A phenylalanine on one of the target's strands meets both a CDR1 leucine and a framework tyrosine of the starting binder, a nanobody. Around it lie methionines and a helix bearing both polar and nonpolar side chains. The target is a nuclear transport factor 2 family protein from Actinomycetes. Every structure and binding effect described here is computed, not measured.

Target sequence: MTDRSAVEDLANRYSLAYDTADLDGIEAAFTEDATFSMKIAGNDPMSFGPRAAIMDLMRNSLSSQTDQRRHVNSNLIVEGTEDGVTRTKHYLTLLATEDGQISLLSAGLYSAEIVEEGGTLRFRKLHLDLDKAY

Starting nanobody: EVQLQASGGGFVQPGGSLRLSCAASGSTSSIRLLGWFRQAPGKEREFVSAITLGDDPTSYYADSVKGRFTISRDNSKNTVYLQMNSLRAEDTATYYCAPPGVGLKPTKDGYWGQGTQVTVSS

Predicted complex (target, then binder):
């Protein structure tokens, strides 16, 4: 039932909001009860939630960044929808521009649970396996 | 801008306890999530614990410290505490306070400071 294009658009809108420091856009990508979790290169995973705590994490990151980030999403797989929850995977290629130089900061795998609220798709869970800390 | 100072480390035997303090000064109103990281010699910095500083605090812990460490805060003193109980040799590290970011590392080098040394040894 869930449209692949709408799923792809959610992931891209979240990444664009982050890359443009659009806190309202980031917040709108998550349900109120959402979790965001990360696992970095063999370290224990860690999970933040609900959405208010996710936004505290995002504010910390955005306020301290000195570069322009590009979260490039690719390789989307829609695994299926069960009980109104759509499960997906997609790759992250993370680029940064600073002082005229473009660098590859990291790469990773997003795993998500997506639900519809009021006609809009939102993440209920977003998990990021990062290959490298940055 | 914002200065974070960690203190309270020391030498302790296995099974012992220590309480770390992270005092924040400067433009602290923008920090809504503050926590602890640690680094043992030859290892990467790793996340330990964090707490939200809003009206309803929520605490987060790495799996390796759950049940042994408790994070708390006193917003009137702009201070976050880490109570470390049942300490083990593998808890030996320099402990740093910093606001966590995406990627689990803070993205601003200035927050790391000098940290406070915790040594757990017989």
């Amino acid at each position: 039932m869930t449209d692949r294009s709408a799923v792809e658009d959610l992931a891209n809108r979240y990444s664009l909001a982050y890359d443009t420091a659009d806190l309202d856009g980031i917040e709108a990508a998550f349900t109120e009860d959402a979790t965001f979790s990360m696992k970095i290169a063999g370290n224990d995973p860690m999970s933040f939630g609900p959405r208010a705590a996710i936004m505290d994490l995002m504010r910390n990151s955005l306020s301290s960044q000195t570069d322009q980030r590009r979260h490039v999403n690719s390789n989307l797989i829609v695994e299926g929808t069960e009980d109104g929850v759509t499960r997906t995977k997609h790759y992250l290629t993370l680029l940064a521009t600073e002082d005229g130089q473009i660098s590859l900061l990291s790469a990773g795998l997003y795993s998500a649970e997506i639900v519809e609220e009021g006609g809009t798709l939102r993440f209920r869970k977003l998990h990021l396996d990062l290959d490298k800390a940055y | 801008e914002v200065q974070l100072q960690a203190s309270g480390g020391g030498f302790v035997q296995p099974g012992g306890s220590l309480r770390l303090s992270c005092a924040a000064s400067g433009s602290t109103s923008s920090i809504r999530l503050l926590g602890w990281f640690r680094q043992a010699p030859g290892k990467e910095r790793e996340f330990v614990s964090a707490i939200t500083l809003g009206d309803d605090p929520t605490s987060y812990y790495a799996d390796s410290v759950k049940g042994r460490f408790t994070i708390s805060r006193d917003n009137s003193k702009n201070t976050v505490y880490l109570q470390m109980n049942s300490l083990r040799a593998e808890d030996t590290a320099t402990y740093y306070c910093a606001p966590p970011g995406v990627g689990l590392k803070p993205t601003k080098d200035g927050y790391w400071g000098q940290g406070t040394q915790v040594t757990v040894s017989s």

Residues are numbered sequentially along each chain, without an antibody numbering scheme. All changes are in the binder, and each mutant is built on and compared with the working design, the best so far.

## Mutant 1: Leu33Gly

Leu33 in CDR1 rests against the target's Phe48, Asp56 and Leu57, and its backbone hydrogen-bonds to target Asn60. Per the model, binding after Leu33Gly moves sharply downward, so the leucine stays. The mutant cannot be placed reliably on the target. Removing the side chain probably leaves a hydrophobic patch uncovered.

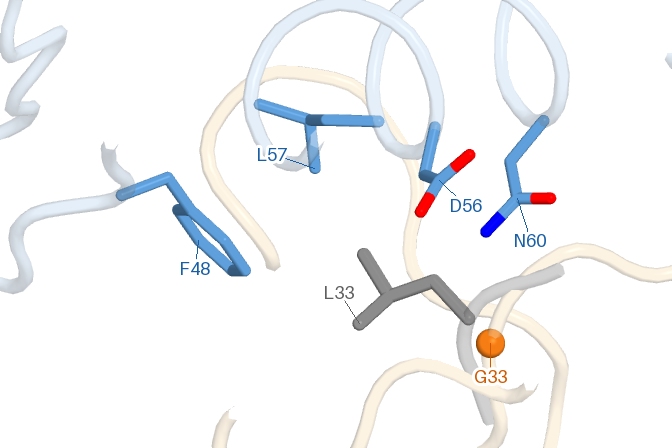
Leu33Gly laid onto the earlier pose near Phe48, Asp56, Leu57 and Asn60, with the old side chain gray, the new one orange and target residues blue. These views use one predicted model apiece and draw its polar contacts as dashes; only those that persist from model to model count as bonds in the text.

## Mutant 2: Pro99Gly

Pro99 in CDR3 only grazes the target's Asn60. The Pro99Gly mutant's predicted affinity falls steeply, and the change is dropped. Again no dependable complex emerges. So light a contact hardly explains the loss; glycine may make the start of the loop too flexible.

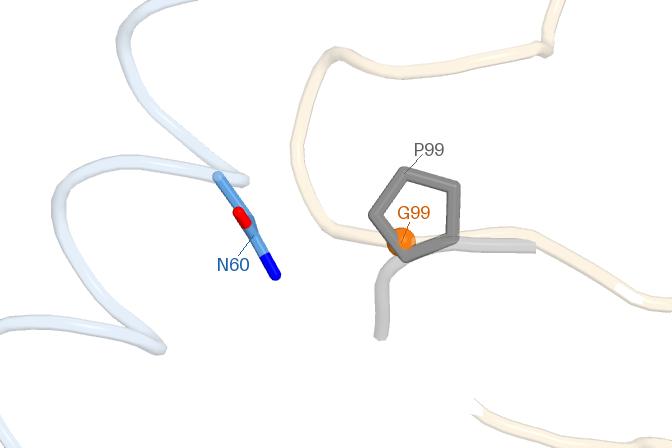
Pro99Gly laid onto the earlier pose beside target Asn60.

## Mutant 3: Gly103Tyr

Gly103 in CDR3 lies loosely beside the target's Met38, Ile40, Leu130 and Tyr134. It seems that Gly103Tyr is inconsequential for predicted binding, and glycine remains. The tyrosine hydrogen-bonds to the target's His71 and Tyr110 and meets its Leu128, Leu130 and Tyr134. There is room for a ring, but the cost of burying a polar group may offset the added contacts.

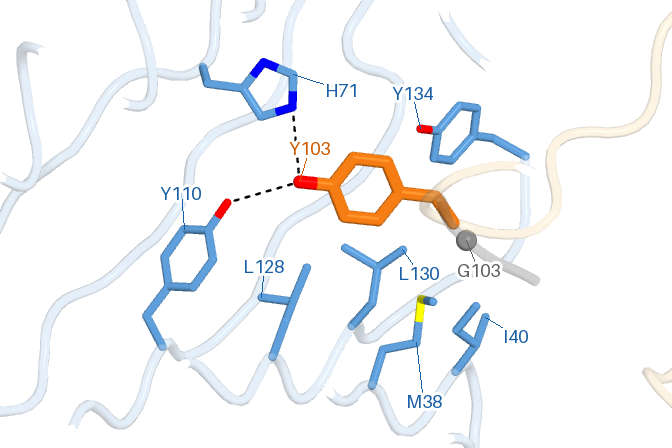
Gly103Tyr among target Met38, Ile40, His71, Tyr110, Leu128, Leu130 and Tyr134.

## Mutant 4: Pro99Tyr and Thr107Pro

In CDR3, Pro99 grazes the target's Asn60, while Thr107 hydrogen-bonds to its Ser64. Modelled binding moves upward with this pair, which becomes the working design.

Both new residues touch those partners only lightly. The binder repositions, and its Arg32 gains a salt bridge to target Asp56 and contacts with Phe48 and Ala53, while its framework loosens against Met46 and Phe48. A reshaped loop may be responsible, but this mutant cannot say which change helps.

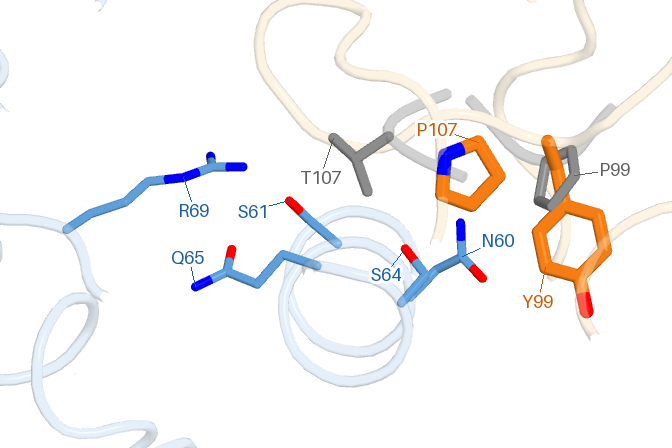
Pro99Tyr and Thr107Pro near target Asn60, Ser61, Ser64, Gln65 and Arg69.

## Mutant 5: Leu104Gly and Lys108Arg

Leu104 in CDR3 covers the target's Ile40 and Met46. Lys108 hydrogen-bonds to the backbone of target Ser63 and Ser64 and lies against Thr66. Computed affinity decreases greatly, and neither change is kept.

Gly104 and Arg108 retain only faint contacts. The binder moves, and its Arg32 leaves the salt bridge and approaches the like-charged target Arg59. Lost hydrophobic cover and lost hydrogen bonds are both plausible causes.

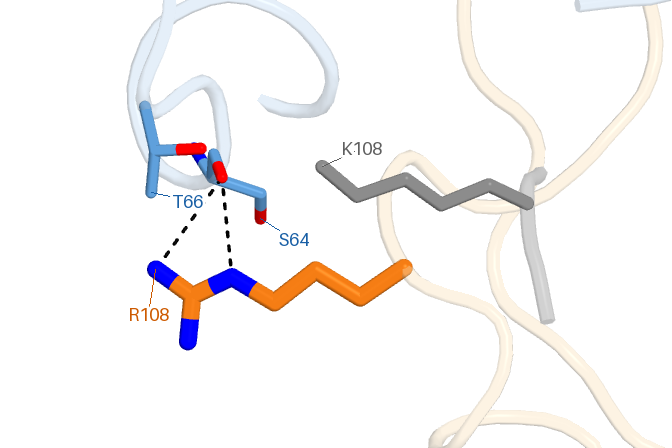
Lys108Arg near target Ser64 and Thr66, with the old binder laid onto the new pose.

## Mutant 6: Arg32Tyr and Leu33Ile

Both CDR1 residues touch the target's Phe48, and Arg32 also meets Ala53 and pairs with Asp56. The combination appears unfavorable to predicted binding and is set aside. Tyr32 keeps the same neighbors but cannot form the salt bridge, and Ile33 still reaches Phe48. The missing charge may matter, as may isoleucine's different branching.

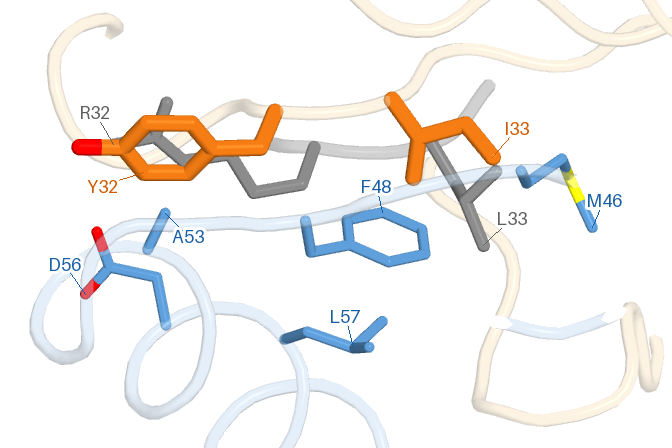
Arg32Tyr and Leu33Ile near target Met46, Phe48, Ala53, Asp56 and Leu57.

## Mutant 7: Ser30Asn and Pro100Thr

Ser30 in CDR1 lies against the target's Asp56, and Pro100 in CDR3 brushes its Asn60. In the model, binding moves neither up nor down, so the working design stands. Asn30 and Thr100 make much the same contacts as their predecessors, suggesting some tolerance for modest polar side chains here.

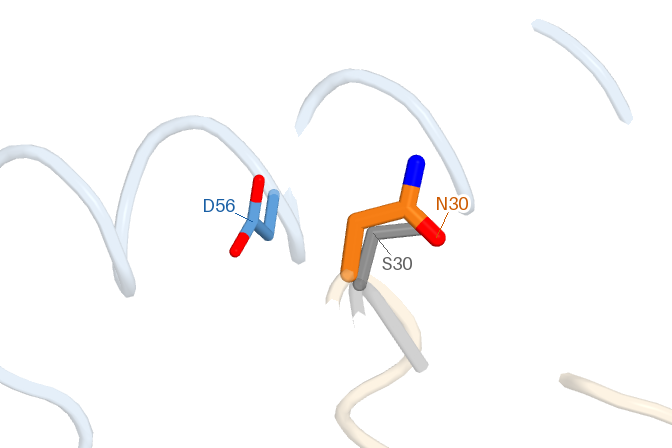
Ser30Asn beside target Asp56.

## Mutant 8: Tyr99Pro

Tyr99 makes only glancing contact with the target's Asn60. With proline restored, predicted affinity increases, and this mutant becomes the working design.

Pro99 has no lasting target contact in this model, so its benefit probably comes through loop shape. The design now differs from the start only by Thr107Pro, which shows that this change is favorable in the predictions without the tyrosine.

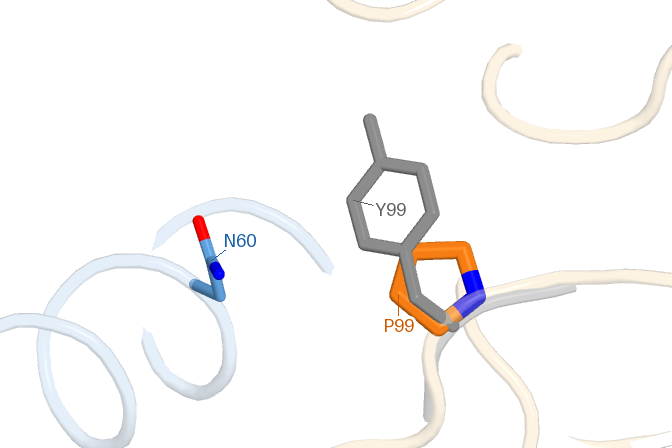
Tyr99Pro beside target Asn60.

## Mutant 9: Arg32Leu and Lys105Glu

Arg32 pairs with the target's Asp56 and touches Phe48 and Ala53. Lys105 in CDR3 lies against the target's Arg69, Leu105 and Tyr134. Together the changes seem strongly unfavorable to modelled binding, and both are discarded.

Glu105 forms a salt bridge with target Arg69, but Leu32 loses Asp56 and the binder's Leu33 slips off Phe48. An attractive new charge pair does not ensure a better interface, though either change could be at fault.

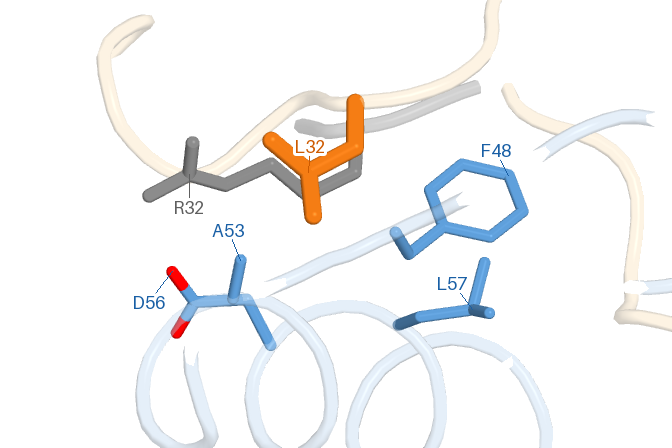
Arg32Leu near target Phe48, Ala53, Asp56 and Leu57.

## Mutant 10: Leu33Trp and Lys108Phe

Leu33 sits against the target's Phe48 and Leu57, while Lys108 runs along its Ser63, Ser64 and Thr66. Per the model, binding drops far below that of the working design, which is retained.

Trp33 reaches additionally to target Met38 and Met46, and the binder's Leu104 loses Met46. Phe108 gives up the hydrogen bond to the Ser63 backbone. Crowding by the tryptophan, the lost bond or both could be responsible.

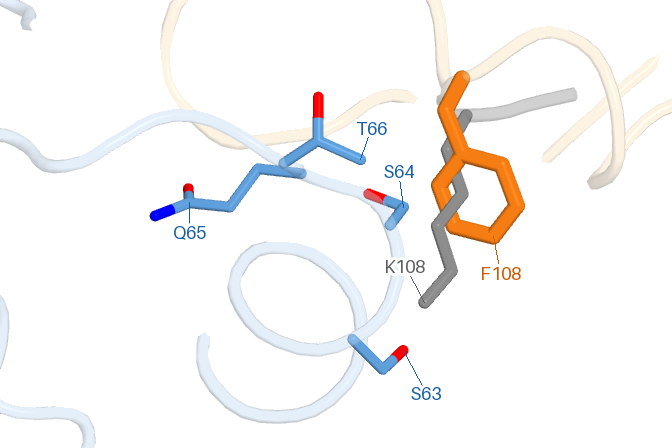
Lys108Phe near target Ser63, Ser64, Gln65 and Thr66.

## Mutant 11: Leu33Tyr and Gly103Lys

Leu33 contacts the target's Phe48 and Leu57, and Gly103 shares a backbone hydrogen bond with its Tyr134. This mutant's expected affinity decreases sharply, and it is not kept. The model finds no reliable placement. Because position 103 has already accepted a large residue, suspicion leans toward Tyr33, although lysine's charge is not cleared.

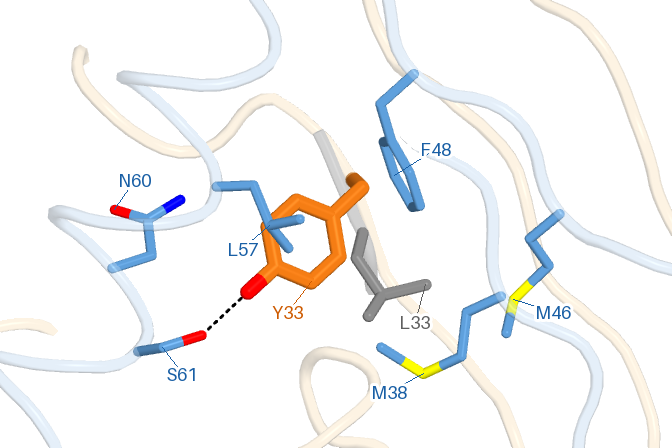
Leu33Tyr near target Met38, Met46, Phe48, Leu57, Asn60 and Ser61.

## Mutant 12: Leu33Ile and Lys105Gly

Leu33 spans the target's Phe48 and Leu57, and Lys105 meets its Arg69, Leu105 and Tyr134. The pair looks highly unfavorable to predicted binding and is dropped. Ile33 trades Leu57 for Met46, while Gly105 just skims Tyr134. A poorer fit in CDR1 and a looser CDR3 may both contribute.

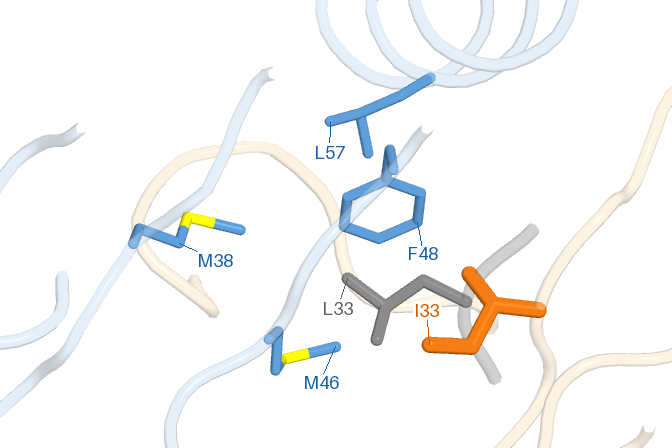
Leu33Ile near target Met38, Met46, Phe48 and Leu57.

## Mutant 13: Gly101Ala and Pro107Gly

These CDR3 residues lightly touch the target's helix, Gly101 at Ser61 and Pro107 at Ser64. Computed binding stays about level, leaving the working design unchanged.

Ala101 settles against target Asn60 and Ser61, and Gly107 makes no persistent contact. As the binder shifts, its Phe47 gains target Met46 and Phe48, but its Gly103 loses the bond to Tyr134. Gains and losses may cancel.

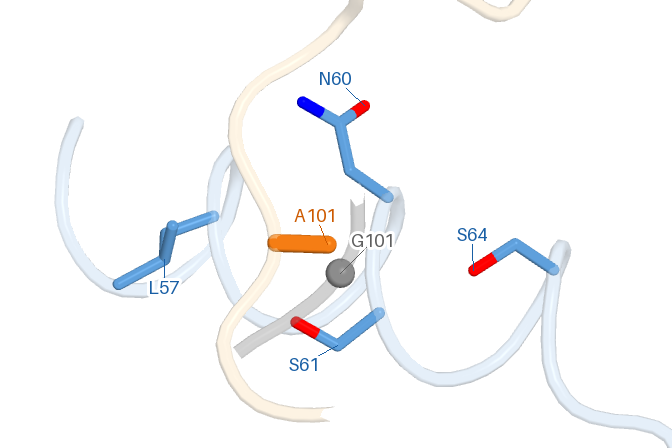
Gly101Ala near target Leu57, Asn60, Ser61 and Ser64.

## Mutant 14: Gly101Lys and Lys105Ala

Gly101 brushes the target's Ser61, and Lys105 lies against its Arg69, Leu105 and Tyr134. The mutant's predicted affinity increases, making it the working design.

Lys101 rests on Ser61 and hydrogen-bonds to the backbone of Tyr134, the target's last residue. Ala105 touches Tyr134 and forms a backbone-to-backbone bond with it. The binder also shifts, bringing its Phe47 onto target Met46 and Phe48. A firmer hold on the chain end is a likely explanation, perhaps helped by removing a positive charge near Arg69, but the two changes cannot be credited separately.

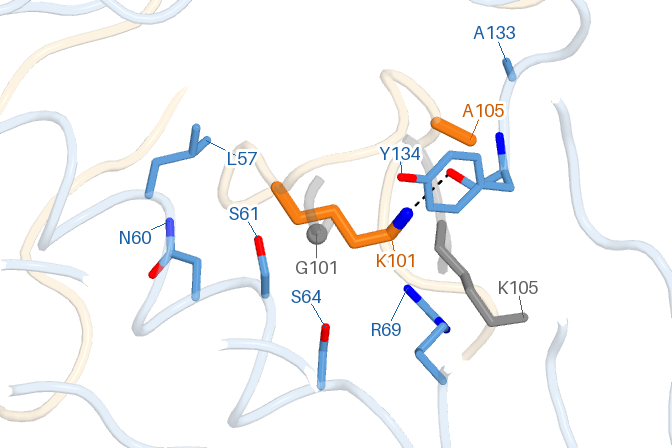
Gly101Lys and Lys105Ala near target Asn60, Ser61, Ser64, Arg69, Ala133 and Tyr134.

## Mutant 15: Gly103Arg

Gly103 bonds through its backbone to the target's Tyr134. Gly103Arg seems to make little difference to modelled binding, so glycine stays. The arginine forms a salt bridge with target Asp67 and still bonds to Tyr134, but it sits near the positive Arg69, and the binder's Leu104 loses target Met38 and Lys39. As with tyrosine here, the new contacts apparently come at a matching cost.

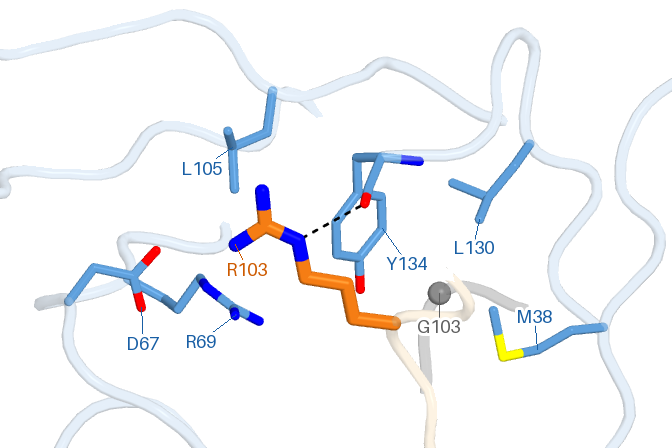
Gly103Arg near target Met38, Asp67, Arg69, Leu105, Leu130 and Tyr134.

## Mutant 16: Ala105Ile and Pro107Thr

Ala105 touches and hydrogen-bonds to the target's Tyr134, while Pro107 skims its Ser64. Per the model, binding moves steeply downward, and neither change is carried forward.

Ile105 still meets Tyr134 but loses the backbone bond, and Thr107 does not recover its original bond to Ser64. The branched isoleucine may distort the loop, though undoing the favorable Thr107Pro could also contribute.

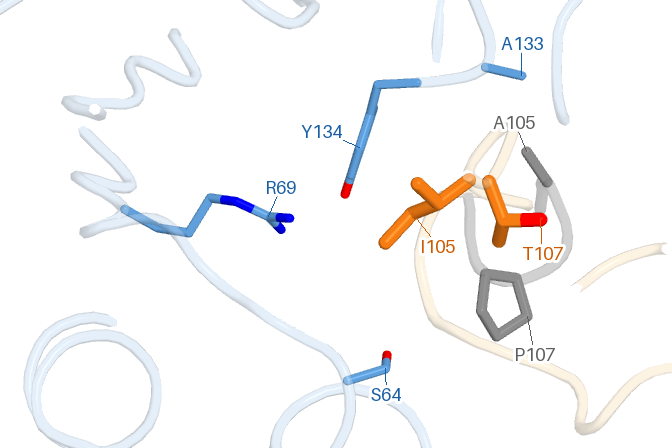
Ala105Ile and Pro107Thr near target Ser64, Arg69, Ala133 and Tyr134.

## Mutant 17: Ala105Trp

Ala105 holds its backbone close to that of the target's Tyr134. With tryptophan in its place, predicted affinity decreases greatly, and alanine is retained.

Trp105 touches target Ala133 and Tyr134, but the backbone bond disappears, as it did with isoleucine. Farther away, the binder's Leu33 loses target Asp56 and its Ala50 loses Phe48. In this arrangement, bulk at 105 probably pushes the loop off the chain end and disturbs the wider fit.

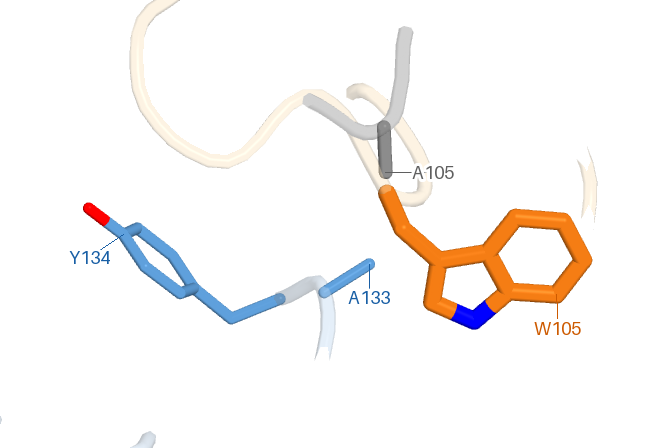
Ala105Trp beside target Ala133 and Tyr134.

## What the target wants

The best design is mutant 14, which carries Gly101Lys, Lys105Ala and Thr107Pro. Its modelled interface is confident, and its predicted binding is far better than that of the start.

Final nanobody: EVQLQASGGGFVQPGGSLRLSCAASGSTSSIRLLGWFRQAPGKEREFVSAITLGDDPTSYYADSVKGRFTISRDNSKNTVYLQMNSLRAEDTATYYCAPPKVGLAPPKDGYWGQGTQVTVSS

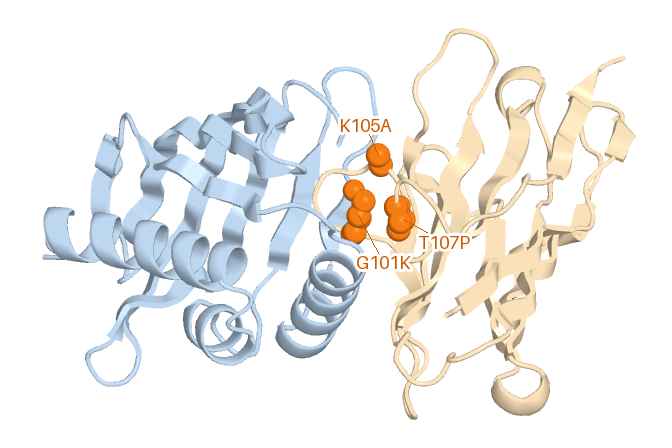
The final complex, with the target pale blue, the binder pale orange and side chains that differ from the start as orange spheres.

The predictions favor aliphatic side chains over the target's hydrophobic surface. The binder's Leu33 covers Phe48 and Leu57, and every mutant that replaces it fares worse, although only glycine is tried alone. Val102, never varied, nestles among target Tyr18, Phe36, Met38, Leu57 and Met58, while Leu104 covers Met38, Ile40 and Met46. The framework's Phe47 and Tyr60 add aromatic contacts with target Phe48.

Around this core, the predictions favor backbone hydrogen bonds to the target's Asn60, Ser61 and Tyr134. Lysine at binder position 101, combined with a small alanine at 105, suits the target's chain end. Prolines at 99 and 107 are favored despite little contact, probably through loop shape. Arg32 near target Asp56 and Lys108 are worth keeping, though the evidence comes only from paired changes.

The predictions argue against glycine at 33 or 99 and against bulk at 105 once the backbone bond to Tyr134 is in place. Tyrosine or arginine fits at 103 without computed benefit, so added contacts alone are no reason to keep a change.